# Shaping an antibody Fv against a Lysobacter tautomerase family protein

The target, a tautomerase family protein from Lysobacter: MAILTIDMRSGRTNEQKRRFAAAILDAVNRATGEPRENVHLIIHENPGINLVENGQHLPEIAKPVHEQ

The starting antibody Fv: VH: QVQLPESGPRLVKPSETLSLTCSVSGESINNDKVVWTWIRQHPGKGLEWIGNIDDEEEANYSPSLKTRLTISIDTSKNQFYLRLNSATAADTAVYYCARTLFIPSDDPNNEDEQDVWGQGTTVTVSS VL: DIVMTQSPLSLPVTPGEPASISCRSSQSVRVIGNIYQLDWYLQKPGQSPQLLIYLASRRVSGVPDRFSGSGSGTYFTLKISRVEAEDVGVYYCMQVFDDPHTFGQGTKVEIK

Folding the sequences together gives this model.
Amino acid sequence: MAILTIDMRSGRTNEQKRRFAAAILDAVNRATGEPRENVHLIIHENPGINLVENGQHLPEIAKPVHEQ
Amino acid sequence: QVQLPESGPRLVKPSETLSLTCSVSGESINNDKVVWTWIRQHPGKGLEWIGNIDDEEEANYSPSLKTRLTISIDTSKNQFYLRLNSATAADTAVYYCARTLFIPSDDPNNEDEQDVWGQGTTVTVSS
Amino acid sequence: DIVMTQSPLSLPVTPGEPASISCRSSQSVRVIGNIYQLDWYLQKPGQSPQLLIYLASRRVSGVPDRFSGSGSGTYFTLKISRVEAEDVGVYYCMQVFDDPHTFGQGTKVEIK
Repeated sequence: MAILTIDMRSGRTNEQKRRFAAAILDAVNRATGEPRENVHLIIHENPGINLVENGQHLPEIAKPVHEQ
Repeated sequence: QVQLPESGPRLVKPSETLSLTCSVSGESINNDKVVWTWIRQHPGKGLEWIGNIDDEEEANYSPSLKTRLTISIDTSKNQFYLRLNSATAADTAVYYCARTLFIPSDDPNNEDEQDVWGQGTTVTVSS
Repeated sequence: DIVMTQSPLSLPVTPGEPASISCRSSQSVRVIGNIYQLDWYLQKPGQSPQLLIYLASRRVSGVPDRFSGSGSGTYFTLKISRVEAEDVGVYYCMQVFDDPHTFGQGTKVEIK
């Protein structure tokens, strides 16, 4: 049994997170042969400011803004 | 065998509400592995996603339609619905309902479970 | 919105020959690694659309092996190794990464 933990930016919908989880579990199944029911996935959501990549804080997933 | 017939008025007058029903047969609409989806296709054009709703009644809407759009689900009738207020000629299209999967099934008895689409219903918005 | 751009828009084919359809996304649809939330649909004449490929490369159960999908970056390809008469129709790519979900314009495949 495996436990996967993913950290992502906050702001995605529940449907988007369910699709992400399905895609990740599919990838683990393809790479390892591990049945999906043997993999436990935990999603941690963080404000973009809490995530730093290549020396830079990530931007927030923006709420809709009038861009036109 | 899952089937998703669409039903509702085929002619809608401008400014009135476009209302459609998708009747789900062959399975319970209360299914935590799928999303119930509305898609339309304008005459001679491609496909446009309208929105979806899950078994917990969480709906997601196309932003271009969101202010006029309601998608709802009634588990006791095994149906889900589309309401699009203030219809205009631009809403003339073939409307499809569909069952779409979130997670591939690992159940050997459900290996063949696939997305299912209704046959589509033409709605014309005209005076 | 993520814009999906297909090429070609019309694809006349001879049965038995290969066919290739491309789809480009205006933004990333990448989950992680080489995993993309990009689907391919076929709408045969007079029928509802049917899903062929999901996650860019995975065939739906029952879809023939002659269909294959691939992608790199924002560029995705659907290939038919040997086109059969039953493969005619309009092919759409669709992204399900971000709301709204969006389709390409469609590629009409027909026998020449």

The site centres on a target helix running from N14 to R30. Its first turns are largely polar, presenting E15, Q16, R18 and R19. A nonpolar patch follows, made of F20, A22, A23, I24 and A27 and bordered by D26 and R30. In the starting design, heavy-chain loops gather around E15 and R18, while light-chain loops cover most of the patch.

All structures and binding outcomes here come from computational prediction rather than measurement. Residues are numbered sequentially along each chain. Each variant is made from the incumbent, the best design so far, and compared with it.

## Heavy-chain F102D and I103W

With F102D and I103W in CDR-H3, predicted affinity decreases sharply. In the incumbent, F102 lies against target E15, R18 and R19, and I103 against target A22. The variant cannot be placed reliably on the target. Burying a charge or crowding in an indole could each be responsible, and neither mutation is kept.

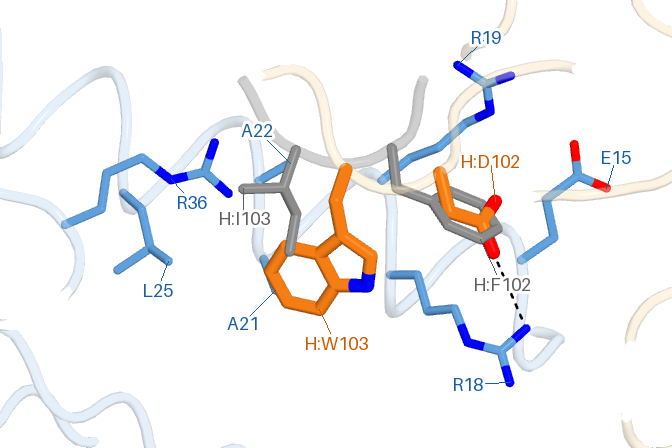
Heavy-chain F102D and I103W near target E15, R18, R19 and A22, with old side chains gray, new ones orange and target residues blue. These views use one predicted model apiece and draw its polar contacts as dashes; the text counts only contacts that most of the models share.

## Heavy-chain N52K and light-chain D99N

Pairing N52K in CDR-H2 with D99N in CDR-L3 makes predicted binding far weaker. Both original residues sit near target E15: N52 grazes it, and D99 brings a like charge close. The mutations look electrostatically favorable, but no dependable bound structure emerges, so contacts cannot explain the loss.

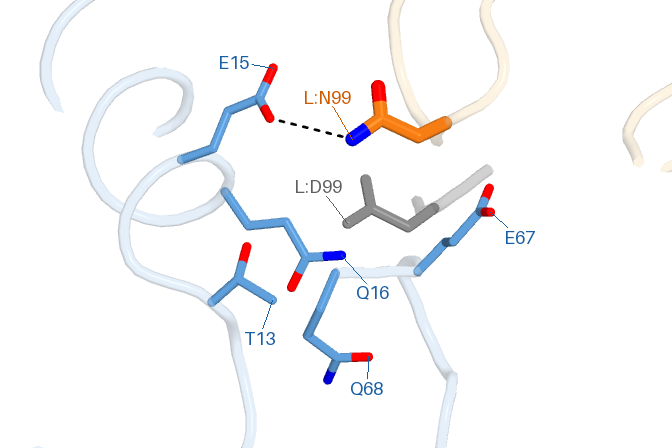
Light-chain D99N beside target T13, E15 and Q16.

## Heavy-chain N60R and D106Q

The variant carrying N60R in CDR-H2 and D106Q in CDR-H3 is predicted to bind more weakly. Arginine rests on target T13, which asparagine only brushes, while position 106 makes no lasting contact in either form. Elsewhere, heavy-chain E58 and F102 lose their packing against target N14 and E15, respectively, which may outweigh the new contacts.

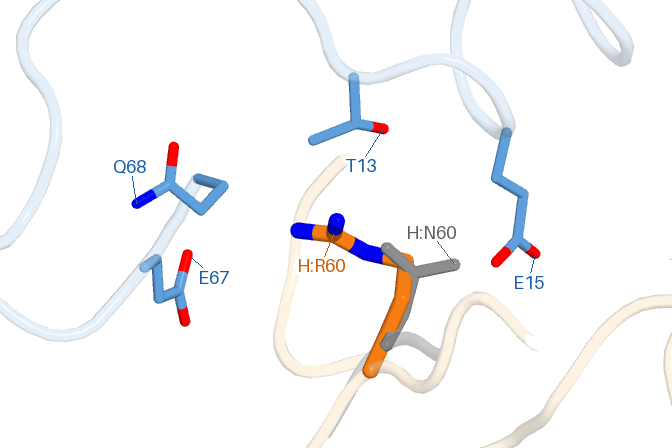
Heavy-chain N60R with target T13, E15, E67 and Q68.

## Heavy-chain I103G and light-chain F97L

Predicted binding is essentially unchanged by I103G in CDR-H3 together with F97L in CDR-L3. Glycine gives up most of the contact with target A22. Leucine loses the ring's packing on target F20 but forms a backbone hydrogen bond to Q16. Gains and losses may cancel, and the starting design remains the incumbent.

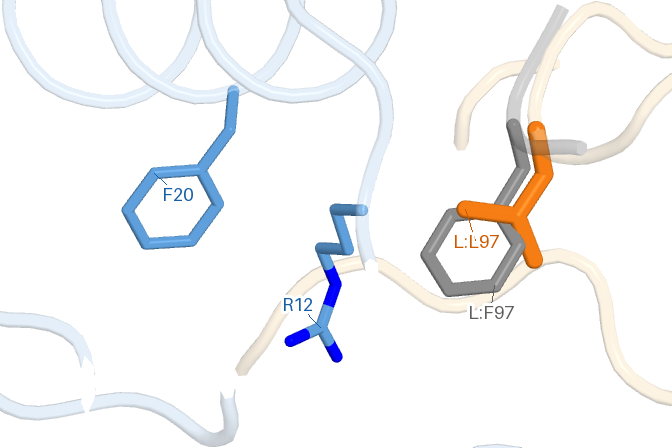
Light-chain F97L near target R12 and F20.

## Heavy-chain E58Y and F102W

Predicted affinity decreases with E58Y in CDR-H2 and F102W in CDR-H3. Tyrosine forfeits the glutamate's hydrogen bond to target N14, while tryptophan covers the same residues as phenylalanine. Light-chain packing on target F20 and I24 also loosens, suggesting that the added bulk shifts the Fv, though the two effects cannot be separated.

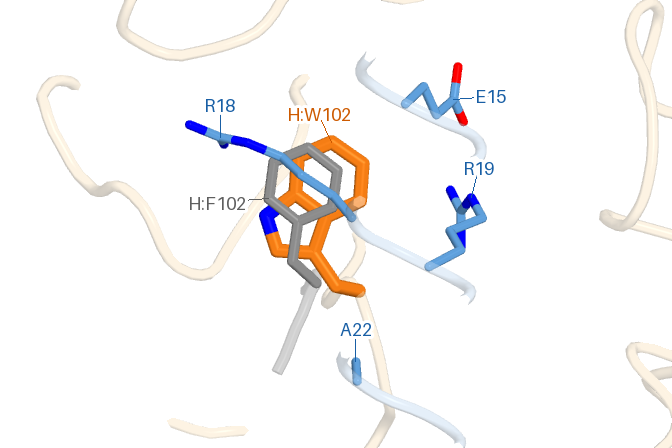
Heavy-chain F102W among target E15, R18, R19 and A22.

## Light-chain I32L and D99Q

With I32L in CDR-L1 and D99Q in CDR-L3, predicted affinity increases. Leucine settles against target I24, which isoleucine scarcely reaches. Glutamine replaces a carboxylate near target E15 with an amide that hydrogen-bonds to T13 and E15, and light-chain F97 gains a backbone hydrogen bond to Q16. Either mutation could supply the benefit, and both pass into the new incumbent.

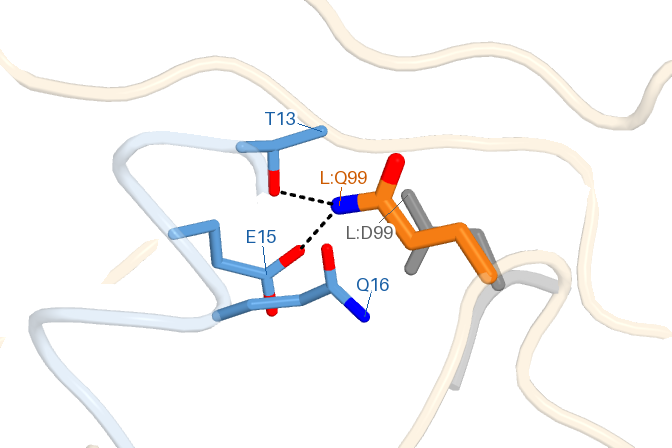
Light-chain D99Q beside target T13, E15 and Q16.

## Light-chain F97L

On its own, F97L in CDR-L3 reduces predicted binding. Phenylalanine packs against target F20 and makes a backbone hydrogen bond to Q16, whereas leucine retains only a glancing contact with Q16. Light-chain Q37 also loses its packing on F20. The ring probably supports this cluster. The earlier neutral result involves a different background and a partner mutation, and there the Q16 bond is gained rather than lost.

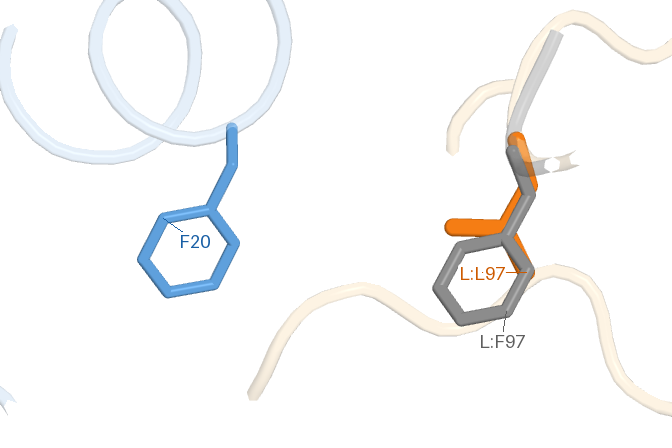
Light-chain F97L next to target F20.

## Heavy-chain N60H and light-chain V31I

Predicted binding is weaker when N60H in CDR-H2 accompanies V31I in CDR-L1. Histidine adds packing on target T13 and E67, but light-chain Q99 loses its hydrogen bond to T13. Valine spans target F20 and I24, while isoleucine meets only F20, and light-chain Q37 and F97 no longer pack there. Either larger side chain may be displacing its neighbors.

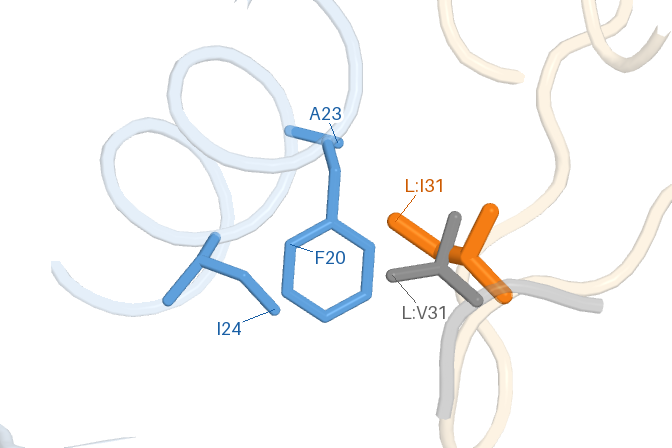
Light-chain V31I with target F20, A23 and I24.

## Light-chain L55Y

The CDR-L2 variant L55Y is predicted to bind more weakly. Tyrosine keeps leucine's contact with target A23 and extends to D26. However, heavy-chain I103 loses target A22 and D26, and light-chain L32 loses I24. The ring appears to claim space along the helix at the expense of existing packing.

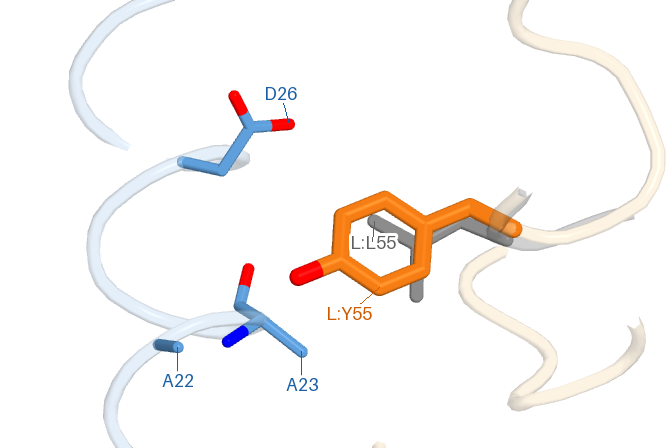
Light-chain L55Y near target A22, A23 and D26.

## Light-chain Q99E

Q99E in CDR-L3 leaves predicted binding about the same. Glutamate keeps the hydrogen bond to target T13 but faces E15 as a like charge. Heavy-chain N60 now hydrogen-bonds to E15, perhaps compensating. Charge removal alone therefore seems an unlikely explanation for the gain from I32L and D99Q. The incumbent keeps glutamine.

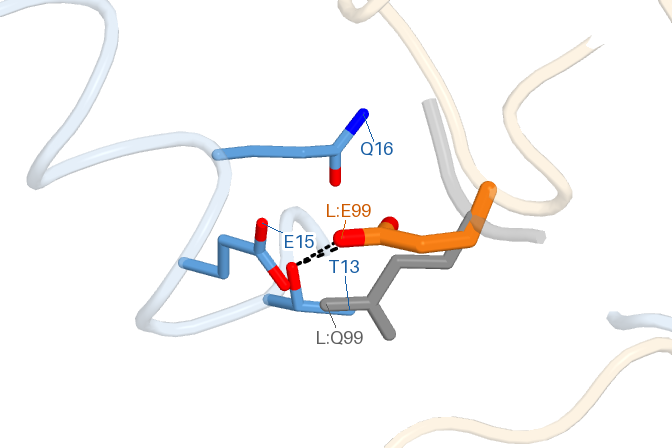
Light-chain Q99E beside target T13, E15 and Q16.

## Heavy-chain I103L

The CDR-H3 variant I103L is predicted to bind more tightly. Both isomers lie against target A22 and D26, but with leucine, nearby heavy-chain L101 gains a backbone hydrogen bond to target R19. Moving the side-chain branch away from the backbone may let the loop settle more closely. The mutation joins the incumbent, even though light-chain L32 loses its packing on target I24.

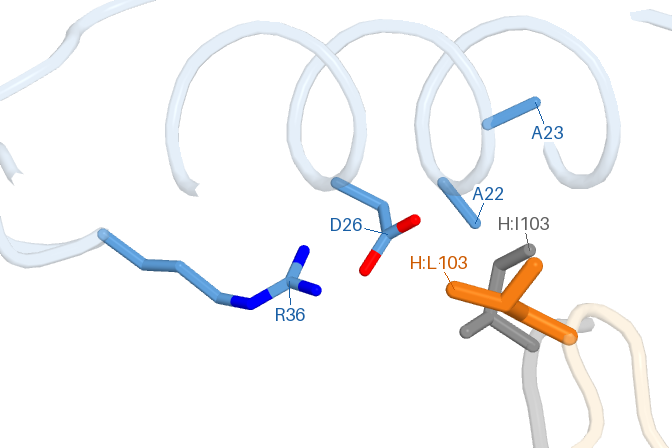
Heavy-chain I103L with target A22, A23 and D26.

## Heavy-chain D32E

With D32E in CDR-H1, predicted binding is effectively unchanged. Both acids make a backbone hydrogen bond to target R18, which plausibly depends little on side-chain length. A salt bridge from light-chain R58 to target D26 reappears without evident benefit. Aspartate stays.

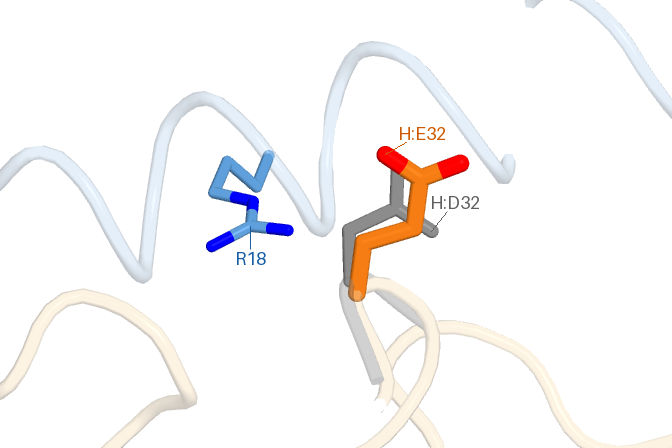
Heavy-chain D32E next to target R18.

## Heavy-chain D55L and light-chain D98N

Predicted affinity holds roughly steady with D55L in CDR-H2 and D98N in CDR-L3. Leucine gives up the aspartate's salt bridge to target R18, while asparagine preserves the hydrogen bond to Q16. The lost bridge may be worth little, or may be offset as light-chain R58 pairs with target D26. Neither mutation is carried forward.

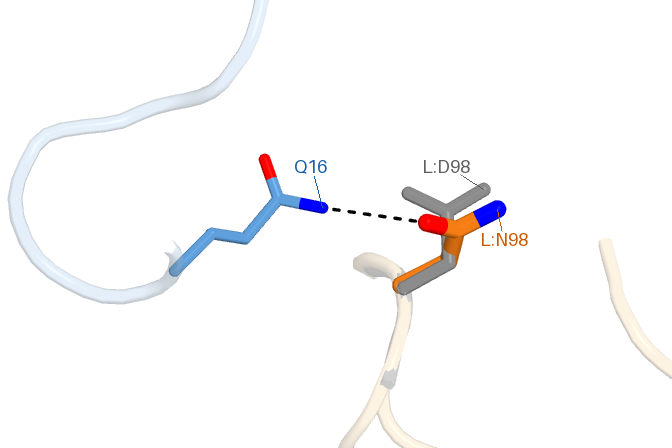
Light-chain D98N next to target Q16.

## Heavy-chain D32N and light-chain V96G

Predicted binding is reduced by D32N in CDR-H1 combined with V96G in CDR-L3. Asparagine retains the backbone hydrogen bond to target R18. Glycine, with no side chain, loses most of valine's contact with target R19, and the bond from heavy-chain L101 to R19 disappears too. The contacts point toward V96G, although no variant isolates it.

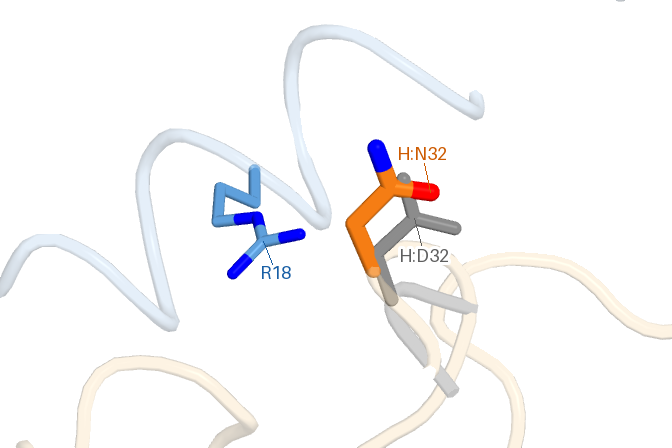
Heavy-chain D32N beside target R18.

## Light-chain D98E

D98E in CDR-L3 leaves predicted binding largely unchanged. The longer acid loses the hydrogen bond to target Q16, while light-chain L32 regains its packing on I24. Either that bond contributes little or the packing makes up for it. The incumbent retains aspartate.

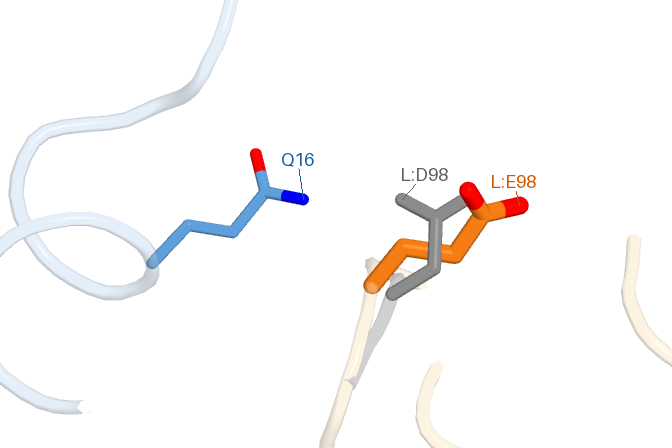
Light-chain D98E near target Q16.

## Heavy-chain D54T and light-chain L55I

Predicted binding is stronger when D54T in CDR-H2 accompanies L55I in CDR-L2. Threonine trades a salt bridge with target R18 for packing on E15, while isoleucine draws back from A23. Heavy-chain E58 shifts its hydrogen bonding to the backbone of target N14 and E15. Removing a charge from this acidic loop may ease its approach to E15, but the credit cannot be divided between the mutations. Both are kept.

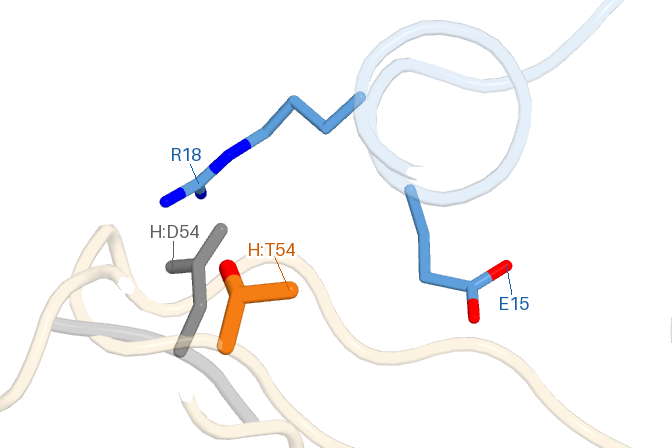
Heavy-chain D54T with target E15 and R18.

## The final design

The best design overall: VH: QVQLPESGPRLVKPSETLSLTCSVSGESINNDKVVWTWIRQHPGKGLEWIGNITDEEEANYSPSLKTRLTISIDTSKNQFYLRLNSATAADTAVYYCARTLFLPSDDPNNEDEQDVWGQGTTVTVSS VL: DIVMTQSPLSLPVTPGEPASISCRSSQSVRVLGNIYQLDWYLQKPGQSPQLLIYIASRRVSGVPDRFSGSGSGTYFTLKISRVEAEDVGVYYCMQVFDQPHTFGQGTKVEIK

It carries heavy-chain D54T and I103L and light-chain I32L, L55I and D99Q. Its predicted binding is far stronger than that of the starting design, and its interface is modelled with moderate confidence.

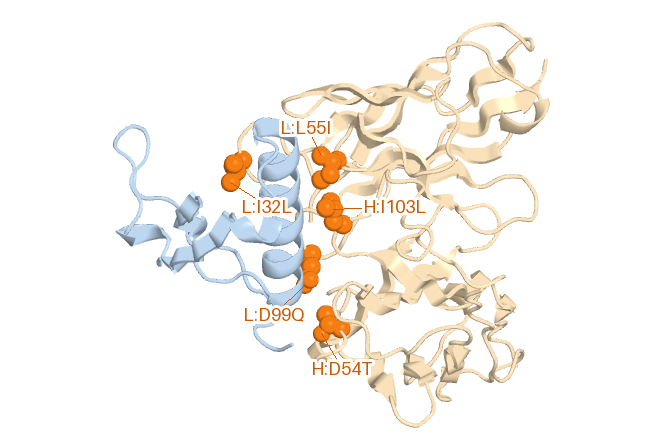
The whole final complex, with the target pale blue, the binder pale orange and side chains that differ from the start as orange spheres.

## What this target wants from a binder

Along the helix, the predictions favor nonpolar side chains of well-matched size. Phenylalanine suits heavy-chain 102, across target E15, R18 and R19, and light-chain 97, against F20. Leucine is preferred to isoleucine at heavy-chain 103, over target A22 and D26. Aliphatic light-chain V31, L32 and I35 surround target I24, and light-chain V96 rests on R19.

At the polar end, the best model meets target E15 with neutral polar residues: heavy-chain N52 and T54 and light-chain Q99, where glutamate is also tolerated. Heavy-chain E58 and light-chain Q37 hydrogen-bond to the target backbone. Salt bridges reach target R18, D26 and R30, but those to R18 appear individually expendable. Conservative substitutions at heavy-chain 32 and light-chain 98 can leave predicted binding unchanged.

The predictions disfavor tyrosine at light-chain 55 and, in the improved background, leucine at light-chain 97. With less certainty, because the mutations come in pairs, they also argue against lysine at heavy-chain 52, aspartate or tryptophan at heavy-chain 102, larger residues at heavy-chain 60 and glycine at light-chain 96. On this target, added bulk that wins a local contact often costs others nearby, so a mutation is best judged across the whole modelled interface.